# Reading a nanobody interface with RsfS

The target is RsfS from Chlorobiaceae, a ribosomal silencing factor.

Target sequence: MKSEHESNEAMVQEIEESELLAQRIAELALEKKCEVVKILDVRGLTSITDFFVIATADSERKAKASADHILDELRTEEGERPLHVEGLDSQHWILLDYVDVVVHLFLPDERRFYDLESLWSDAPTTLVG

Starting nanobody: QVQLAESGGGLVQPGGSLRLSCSASGGLDDILVVGWYRQAPGKQRELVASINLLSNGTTNYADSVKGRFTISRDNVEKRVYLEMNNLKPEDTAVYYCNALKGTKLYWGQGTQVTVSS

Predicted complex (target, then binder):
């Protein structure tokens, strides 16, 4: 008895829109000189999102500027608007929720202490810069 | 909408102990991480301890409190605690918990800790 698995193996694999969005967000963070910019592929590991983009901004002003840059460019280029934005007031931990991609901009202490990366240590991780 | 509430603050002598509690309306379900911050008068708020709630509870501490403070969770009472031992006058501050639930960040209103003779 043959399984039907063989008839479905010819599916063409493409880069999903969420992965392209994560890559673009990481580039925008680097343009504002955020550091240690990582993309975590959490597909299959959580239902929260497809990708996390995690980056360090070394000051509150840089964190705010980086968040604004991402928001403005994605709106202009892609028509993308976030579902939620958190932390713009404190600027120590800014969260941009684009549904299929969630962005975390941290000051150094918050990134080290919360260590969100360890929550998904099994996730494929790309260091973008 | 989650509301965080801190309790357990108070006045204590140097060398004493306090245990702070952080509770969330609806319990700890879907909370990924909890942090404790403190803010002394005239100073910026600083992160002093954190705990990951998703698996075995990875913790982190500021150097100034390491060995004296312990962050933990109680799965029965659905609370996160900050046990503070060997308290010093420089630990005097308002202590706040915060939490990441899903994609949202929440803050409590704070509880005062005063360490004085």
């Amino acid at each position: 008895m043959k399984s039907e698995h063989e008839s479905n193996e010819a599916m063409v694999q493409e880069i999903e829109e969420s992965e392209l969005l994560a890559q673009r967000i990481a580039e925008l963070a680097l343009e504002k000189k955020c550091e240690v910019v990582k993309i975590l592929d959490v597909r299959g590991l959580t239902s929260i999102t497809d990708f996390f983009v995690i980056a360090t901004a070394d000051s509150e002003r840089k964190a705010k500027a980086s968040a604004d840059h991402i928001l403005d460019e994605l709106r202009t280029e892609e028509g993308e608007r976030p579902l939620h934005v958190e932390g713009l007031d404190s600027q120590h931990w800014i969260l941009l929720d684009y549904v299929d991609v969630v962005v975390h901009l941290f000051l150094p202490d918050e990134r080290r202490f919360y260590d969100l990366e360890s929550l998904w240590s099994d996730a494929p991780t790309t260091l973008v810069g | 909408q989650v509301q965080l509430a801190e309790s357990g603050g108070g006045l204590v002598q140097p060398g004493g102990s306090l245990r702070l509690s952080c509770s969330a309306s609806g319990g700890l379900d879907d909370i990924l991480v909890v942090g404790w911050y403190r803010q002394a008068p005239g100073k910026q708020r600083e992160l002093v301890a954190s705990i990951n709630l998703l698996s075995n509870g990875t913790t982190n501490y500021a150097d100034s409190v390491k060995g004296r403070f312990t962050i933990s969770r109680d799965n029965v009472e659905k609370r996160v605690y900050l046990e503070m031992n060997n308290l010093k006058p420089e630990d005097t501050a308002v202590y706040y918990c915060n939490a990441l639930k899903g994609t949202k960040l929440y803050w409590g209103q704070g509880t005062q800790v005063t360490v004085s003779s």

The site spans a helical region containing Phe113, Tyr114 and Leu119, strands carrying His84, Trp93 and Asp97, and loops bearing Ile48 and Trp120. Numbering runs sequentially along each chain, without an antibody scheme.

All structures and binding effects here are computed predictions, not measurements. Each step modifies the working design, the best so far. Replaced residues belong to the nanobody, and the partners they touch belong to the target.

## Step 1: Position 35

The first replacement is glycine 35 to aspartate, in CDR1, where the glycine grazes Tyr114. This binder is predicted to bind far more weakly than the starting design and is dropped. It has no reliable placement on the target, perhaps because there is little room for a side chain here.

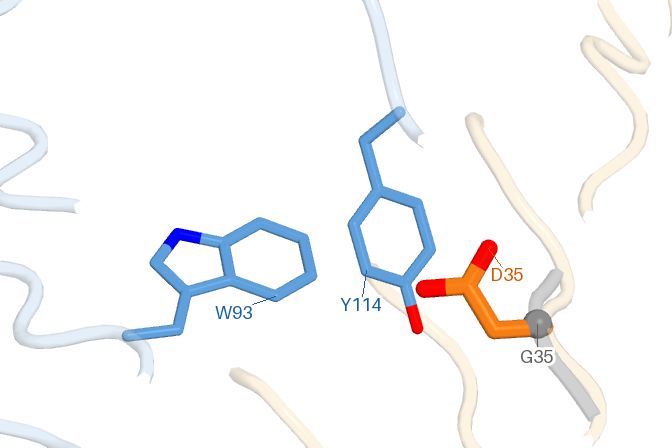
Glycine 35 to aspartate, overlaid on the earlier pose near Trp93 and Tyr114, with the old side chain gray, the new orange and target residues blue. Here and below, any dashes link polar atoms that lie close in one sampled model; the text counts only contacts that most of the models share.

## Step 2: Positions 50 and 98

Serine 50 to tryptophan, in CDR2, accompanies asparagine 98 to tryptophan, in CDR3. The serine hydrogen-bonds to the Phe113 backbone and lies against Phe113 and Tyr114; the asparagine hydrogen-bonds to Tyr114.

With both replacements, the modelled complex seems far more loosely bound, and they are discarded. Its arrangement is uncertain, but either large ring could crowd Tyr114.

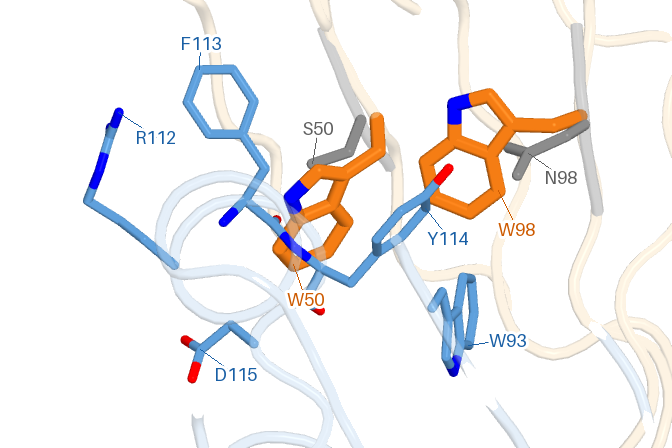
Tryptophans 50 and 98, overlaid on the earlier pose around Phe113 and Tyr114.

## Step 3: Positions 98 and 100

Asparagine 98 to glutamine lengthens Tyr114's partner, while leucine 100 to phenylalanine enlarges a CDR3 residue touching Trp93 and Leu116.

This binder is a far weaker predicted hit than the working design, which stays. No trustworthy pose emerges. Both replacements preserve the general chemistry, so size or shape may be the difficulty.

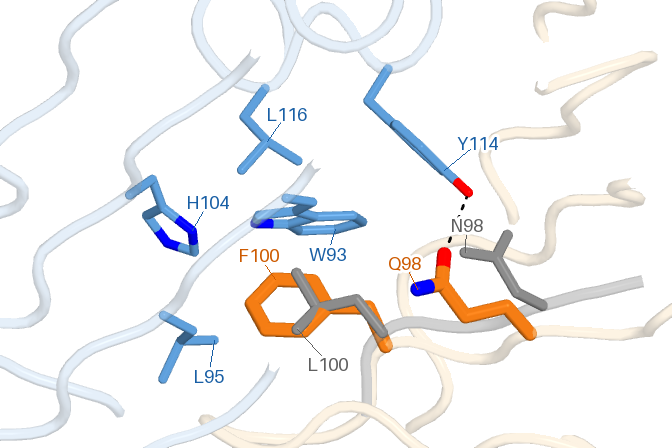
Asparagine 98 to glutamine and leucine 100 to phenylalanine, near Trp93, Tyr114 and Leu116.

## Step 4: Positions 54, 98 and 100

Leucine 54 to glycine removes a CDR2 side chain resting on Leu119. Asparagine 98 to serine and leucine 100 to isoleucine alter the partners of Tyr114, Trp93 and Leu116.

If these are applied, predicted binding falls sharply, so none is kept. The binding geometry is unresolved, and no single replacement can be blamed.

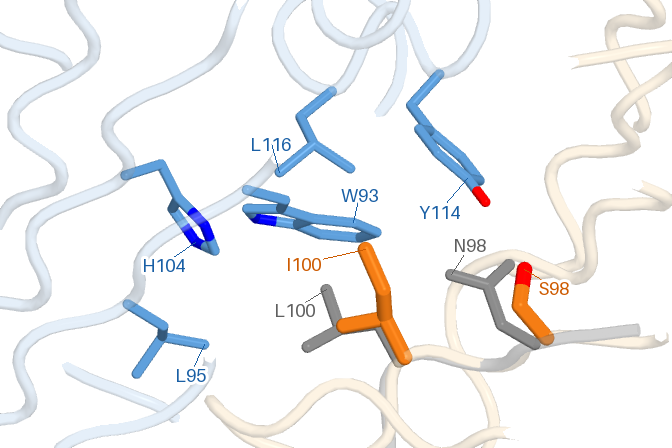
Asparagine 98 to serine and leucine 100 to isoleucine, overlaid on the earlier pose near Trp93 and Tyr114.

## Step 5: Positions 50 and 102

Serine 50 to threonine adds a methyl group beside Phe113 and Tyr114. Glycine 102 to aspartate changes a CDR3 residue with no consistent partner.

For this pair, predicted binding is much higher, and both join the working design. Thr50 keeps the serine's contacts, including the hydrogen bond, and Asp102 brushes Ile48. The methyl may fit the aromatic rings more snugly, though either replacement could be responsible.

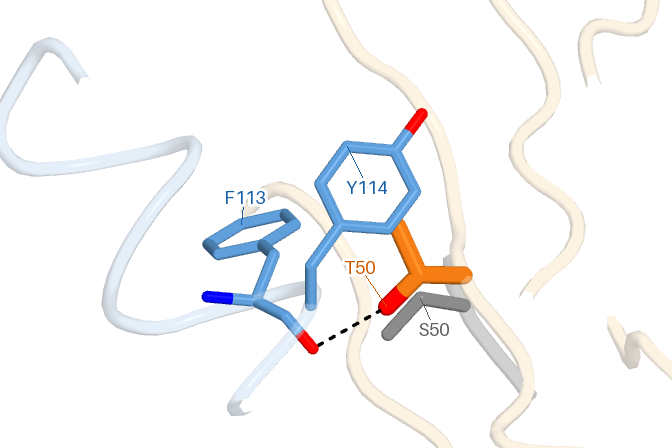
Serine 50 to threonine, beside Phe113 and Tyr114.

## Step 6: Positions 54 and 103

Leucine 54 to isoleucine reshapes a residue now touching Leu119 and Trp120. Threonine 103 to glycine strips a CDR3 residue that contacts Val102 and hydrogen-bonds to Asp97 and, through its backbone, His84.

This binder is predicted to bind far more weakly and is set aside. Ile54 retains only Leu119, Gly103 loses its hydrogen bonds, and the binder's Val33 leaves Leu116. Losing the threonine's hold on the strands plausibly contributes.

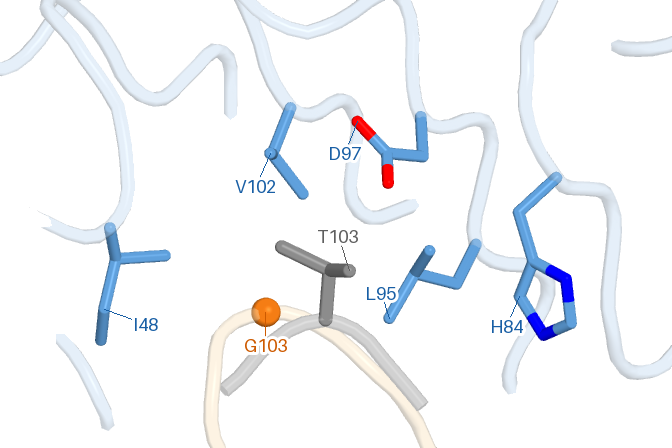
Threonine 103 to glycine, near His84, Asp97 and Val102.

## Step 7: Position 54

Leucine 54 to arginine puts a long, charged side chain where leucine meets Leu119 and Trp120.

With arginine, the modelled complex seems more tightly bound, and the replacement is carried forward. Arg54 touches Leu119 but not Trp120, so the contacts do not explain the gain.

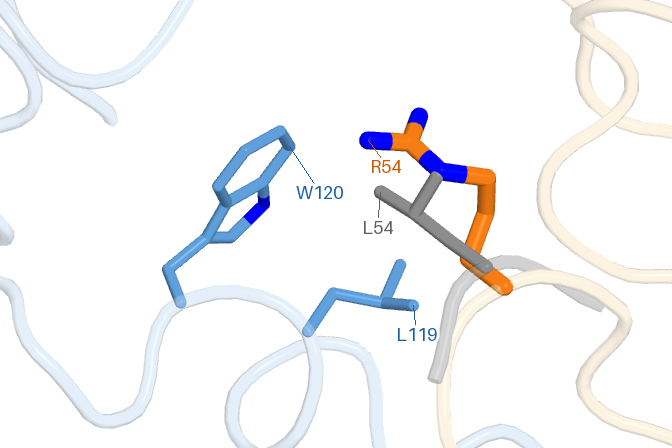
Leucine 54 to arginine, beside Leu119 and Trp120.

## Step 8: Positions 35 and 100

Glycine 35 to tryptophan adds bulk at the slight contact with Tyr114. Leucine 100 to isoleucine shifts a branch point next to Trp93, His104 and Leu116.

The result is a far weaker predicted hit, and the working design stands. The binder cannot be placed with confidence. Crowding at 35 would fit step 1, but isoleucine 100 also appeared in step 4.

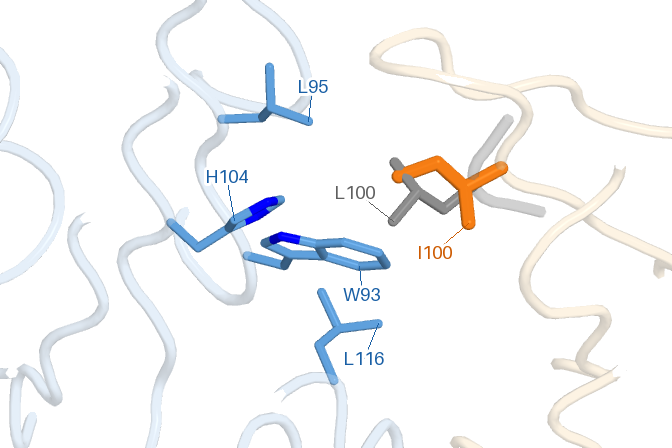
Leucine 100 to isoleucine, near Trp93, His104 and Leu116.

## Step 9: Positions 52, 55 and 105

In CDR2, asparagine 52 to glycine changes a residue that hydrogen-bonds to Ser118 and touches Leu119, and serine 55 to glutamate changes one that skims both. In CDR3, leucine 105 to methionine alters the partner of Glu86, Trp93 and Leu95.

If all are applied, predicted binding goes up, and they enter the working design. Met105 keeps leucine's partners, while Gly52 and Glu55 only graze Leu119. Elsewhere, the binder's Arg54 gains a hydrogen bond to the Leu119 backbone, and its Leu32 meets Ile48 and Trp120. Its Val33 and Leu100 leave Leu116, and its Tyr37 loses a hydrogen bond to Glu110. The binder may settle more favorably, but the credit cannot be divided.

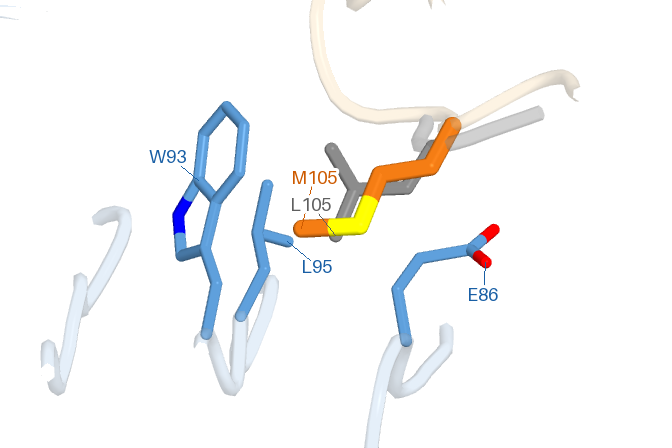
Leucine 105 to methionine, near Glu86, Trp93 and Leu95.

## Step 10: Positions 35, 54 and 102

Glycine 35 to tyrosine adds a ring near Tyr114. Arginine 54 to tyrosine replaces a residue bonded to the Leu119 backbone and touching Trp120. Aspartate 102 to arginine reverses the charge against Ile48.

For this combination, predicted binding is far lower, and it is dropped. No dependable pose is found. Crowding at 35 is again a possible cause.

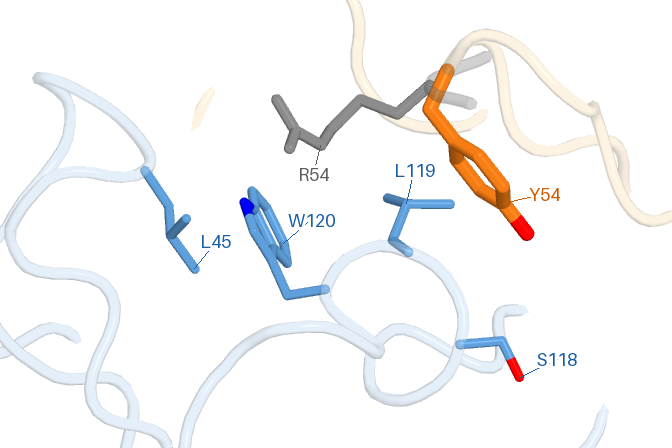
Arginine 54 to tyrosine, overlaid on the earlier pose near Leu119 and Trp120.

## Step 11: Positions 50 and 103

Threonine 50 to serine removes the methyl by Phe113 and Tyr114. Threonine 103 to alanine trims a residue engaging His84, Leu95, Asp97 and Val102.

This binder is predicted to bind far more weakly and is not kept. Ser50 loses Tyr114, and Ala103 loses Leu95 and the Asp97 hydrogen bond. The binder's Val33 also leaves Trp93. New framework contacts with Asp109 and Arg112 apparently cannot compensate.

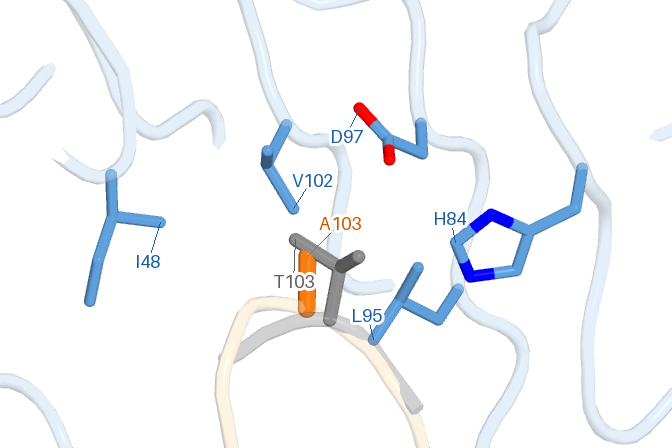
Threonine 103 to alanine, near His84, Leu95 and Asp97.

## Step 12: Position 32

Leucine 32 to tryptophan enlarges a CDR1 residue lying against Ile48 and Trp120.

With tryptophan, the modelled complex seems much more loosely bound, so leucine stays. The ring additionally reaches the target's Phe52 and Leu119, but the binder's Val33 loses Trp93. Its bulk may displace the loop: more contacts need not mean a better fit.

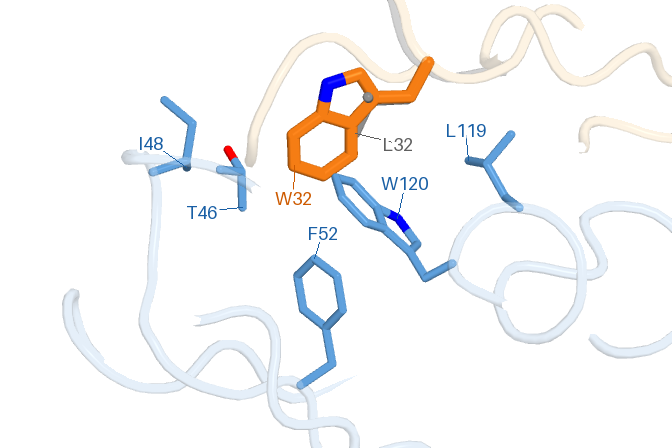
Leucine 32 to tryptophan, among the target's Ile48, Phe52, Leu119 and Trp120.

## Step 13: Positions 50 and 104

Threonine 50 to serine, beside Phe113 and Tyr114, is paired with lysine 104 to arginine, in CDR3 against His84.

This is a weaker predicted hit, and neither replacement is kept. Arg104 still touches His84, and the binder's Leu47 gains Asp109. As in step 11, Ser50 loses Tyr114 and the binder's Val33 loses Trp93, suggesting that the methyl helps seat the interface.

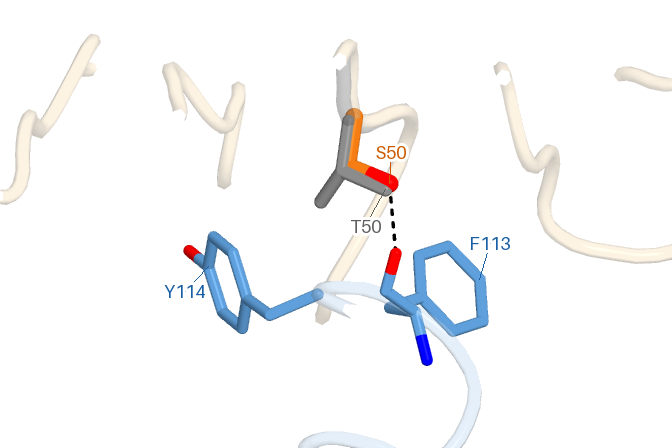
Threonine 50 to serine, near Phe113 and Tyr114.

## Step 14: Position 32

Leucine 32 to isoleucine changes the branching against Ile48 and Trp120.

If it is applied, predicted binding stays about flat, and the working design is unchanged. Isoleucine keeps both partners, suggesting that size matters more here than exact shape.

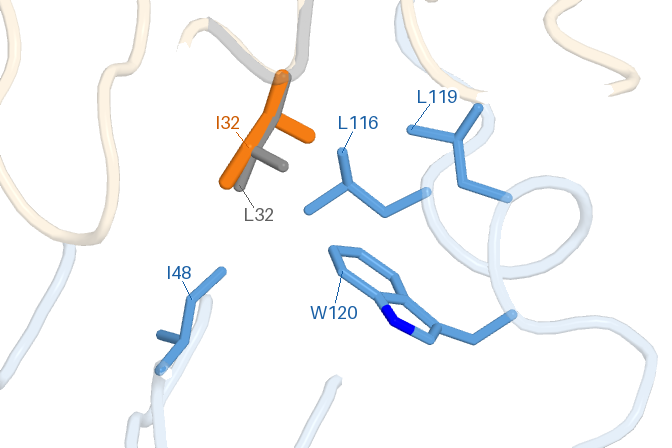
Leucine 32 to isoleucine, beside Ile48 and Trp120.

## Step 15: Positions 33, 58 and 102

Valine 33 to proline alters CDR1 against Trp93 and Tyr114. Threonine 58 to lysine replaces a CDR2 residue hydrogen-bonded to Asp115. Aspartate 102 to glycine removes a side chain touching Ile48.

For this set, predicted binding is much lower, and all are discarded. The model offers no convincing pose. Proline may distort CDR1, though the other replacements could matter as much.

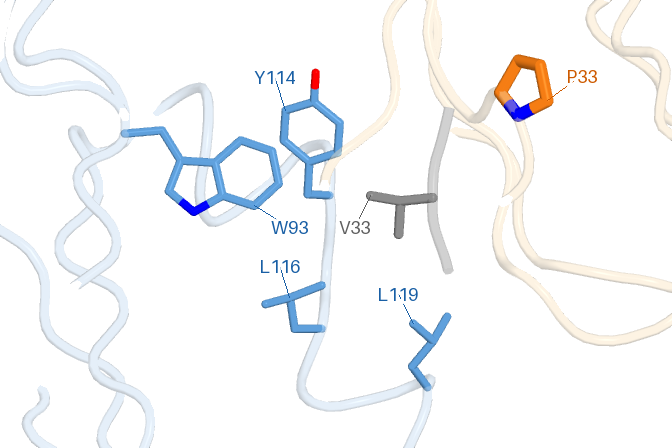
Valine 33 to proline, overlaid on the earlier pose near Trp93 and Tyr114.

## What this target wants

The best design comes from step 9 and carries Thr50, Gly52, Arg54, Glu55, Asp102 and Met105. It is predicted to bind far better than the start, with a confidently modelled interface.

Final nanobody: QVQLAESGGGLVQPGGSLRLSCSASGGLDDILVVGWYRQAPGKQRELVATIGLRENGTTNYADSVKGRFTISRDNVEKRVYLEMNNLKPEDTAVYYCNALKDTKMYWGQGTQVTVSS

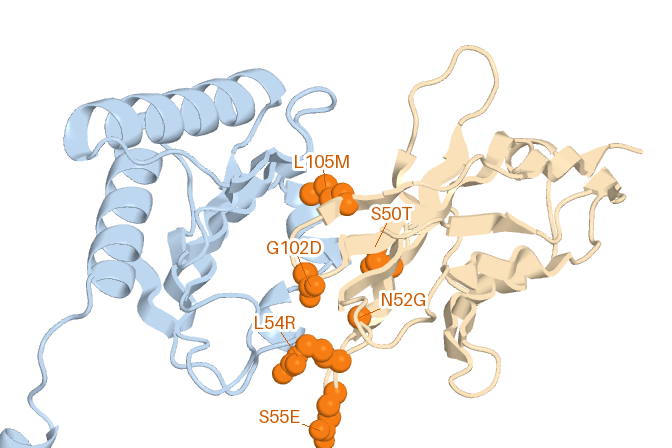
The final complex, with the target pale blue, the binder pale orange and side chains differing from the start as orange spheres.

Around the target's Phe113 and Tyr114, the predictions favor small polar binder residues, Thr50 and Asn98, supported by framework Tyr37, Leu47 and Asn60. Along the strands, they favor the binder's Thr103 bonding to His84 and Asp97, with hydrophobic Val33, Leu100 and Met105 against Trp93. Near Leu119 and Trp120, they favor arginine at 54 and leucine or isoleucine at 32.

The predictions disfavor tryptophan at 32 and replacing Gly35. Altering Asn98 or Leu100, or trimming Thr50 or Thr103, also looks unfavorable, though these were tried only alongside other replacements.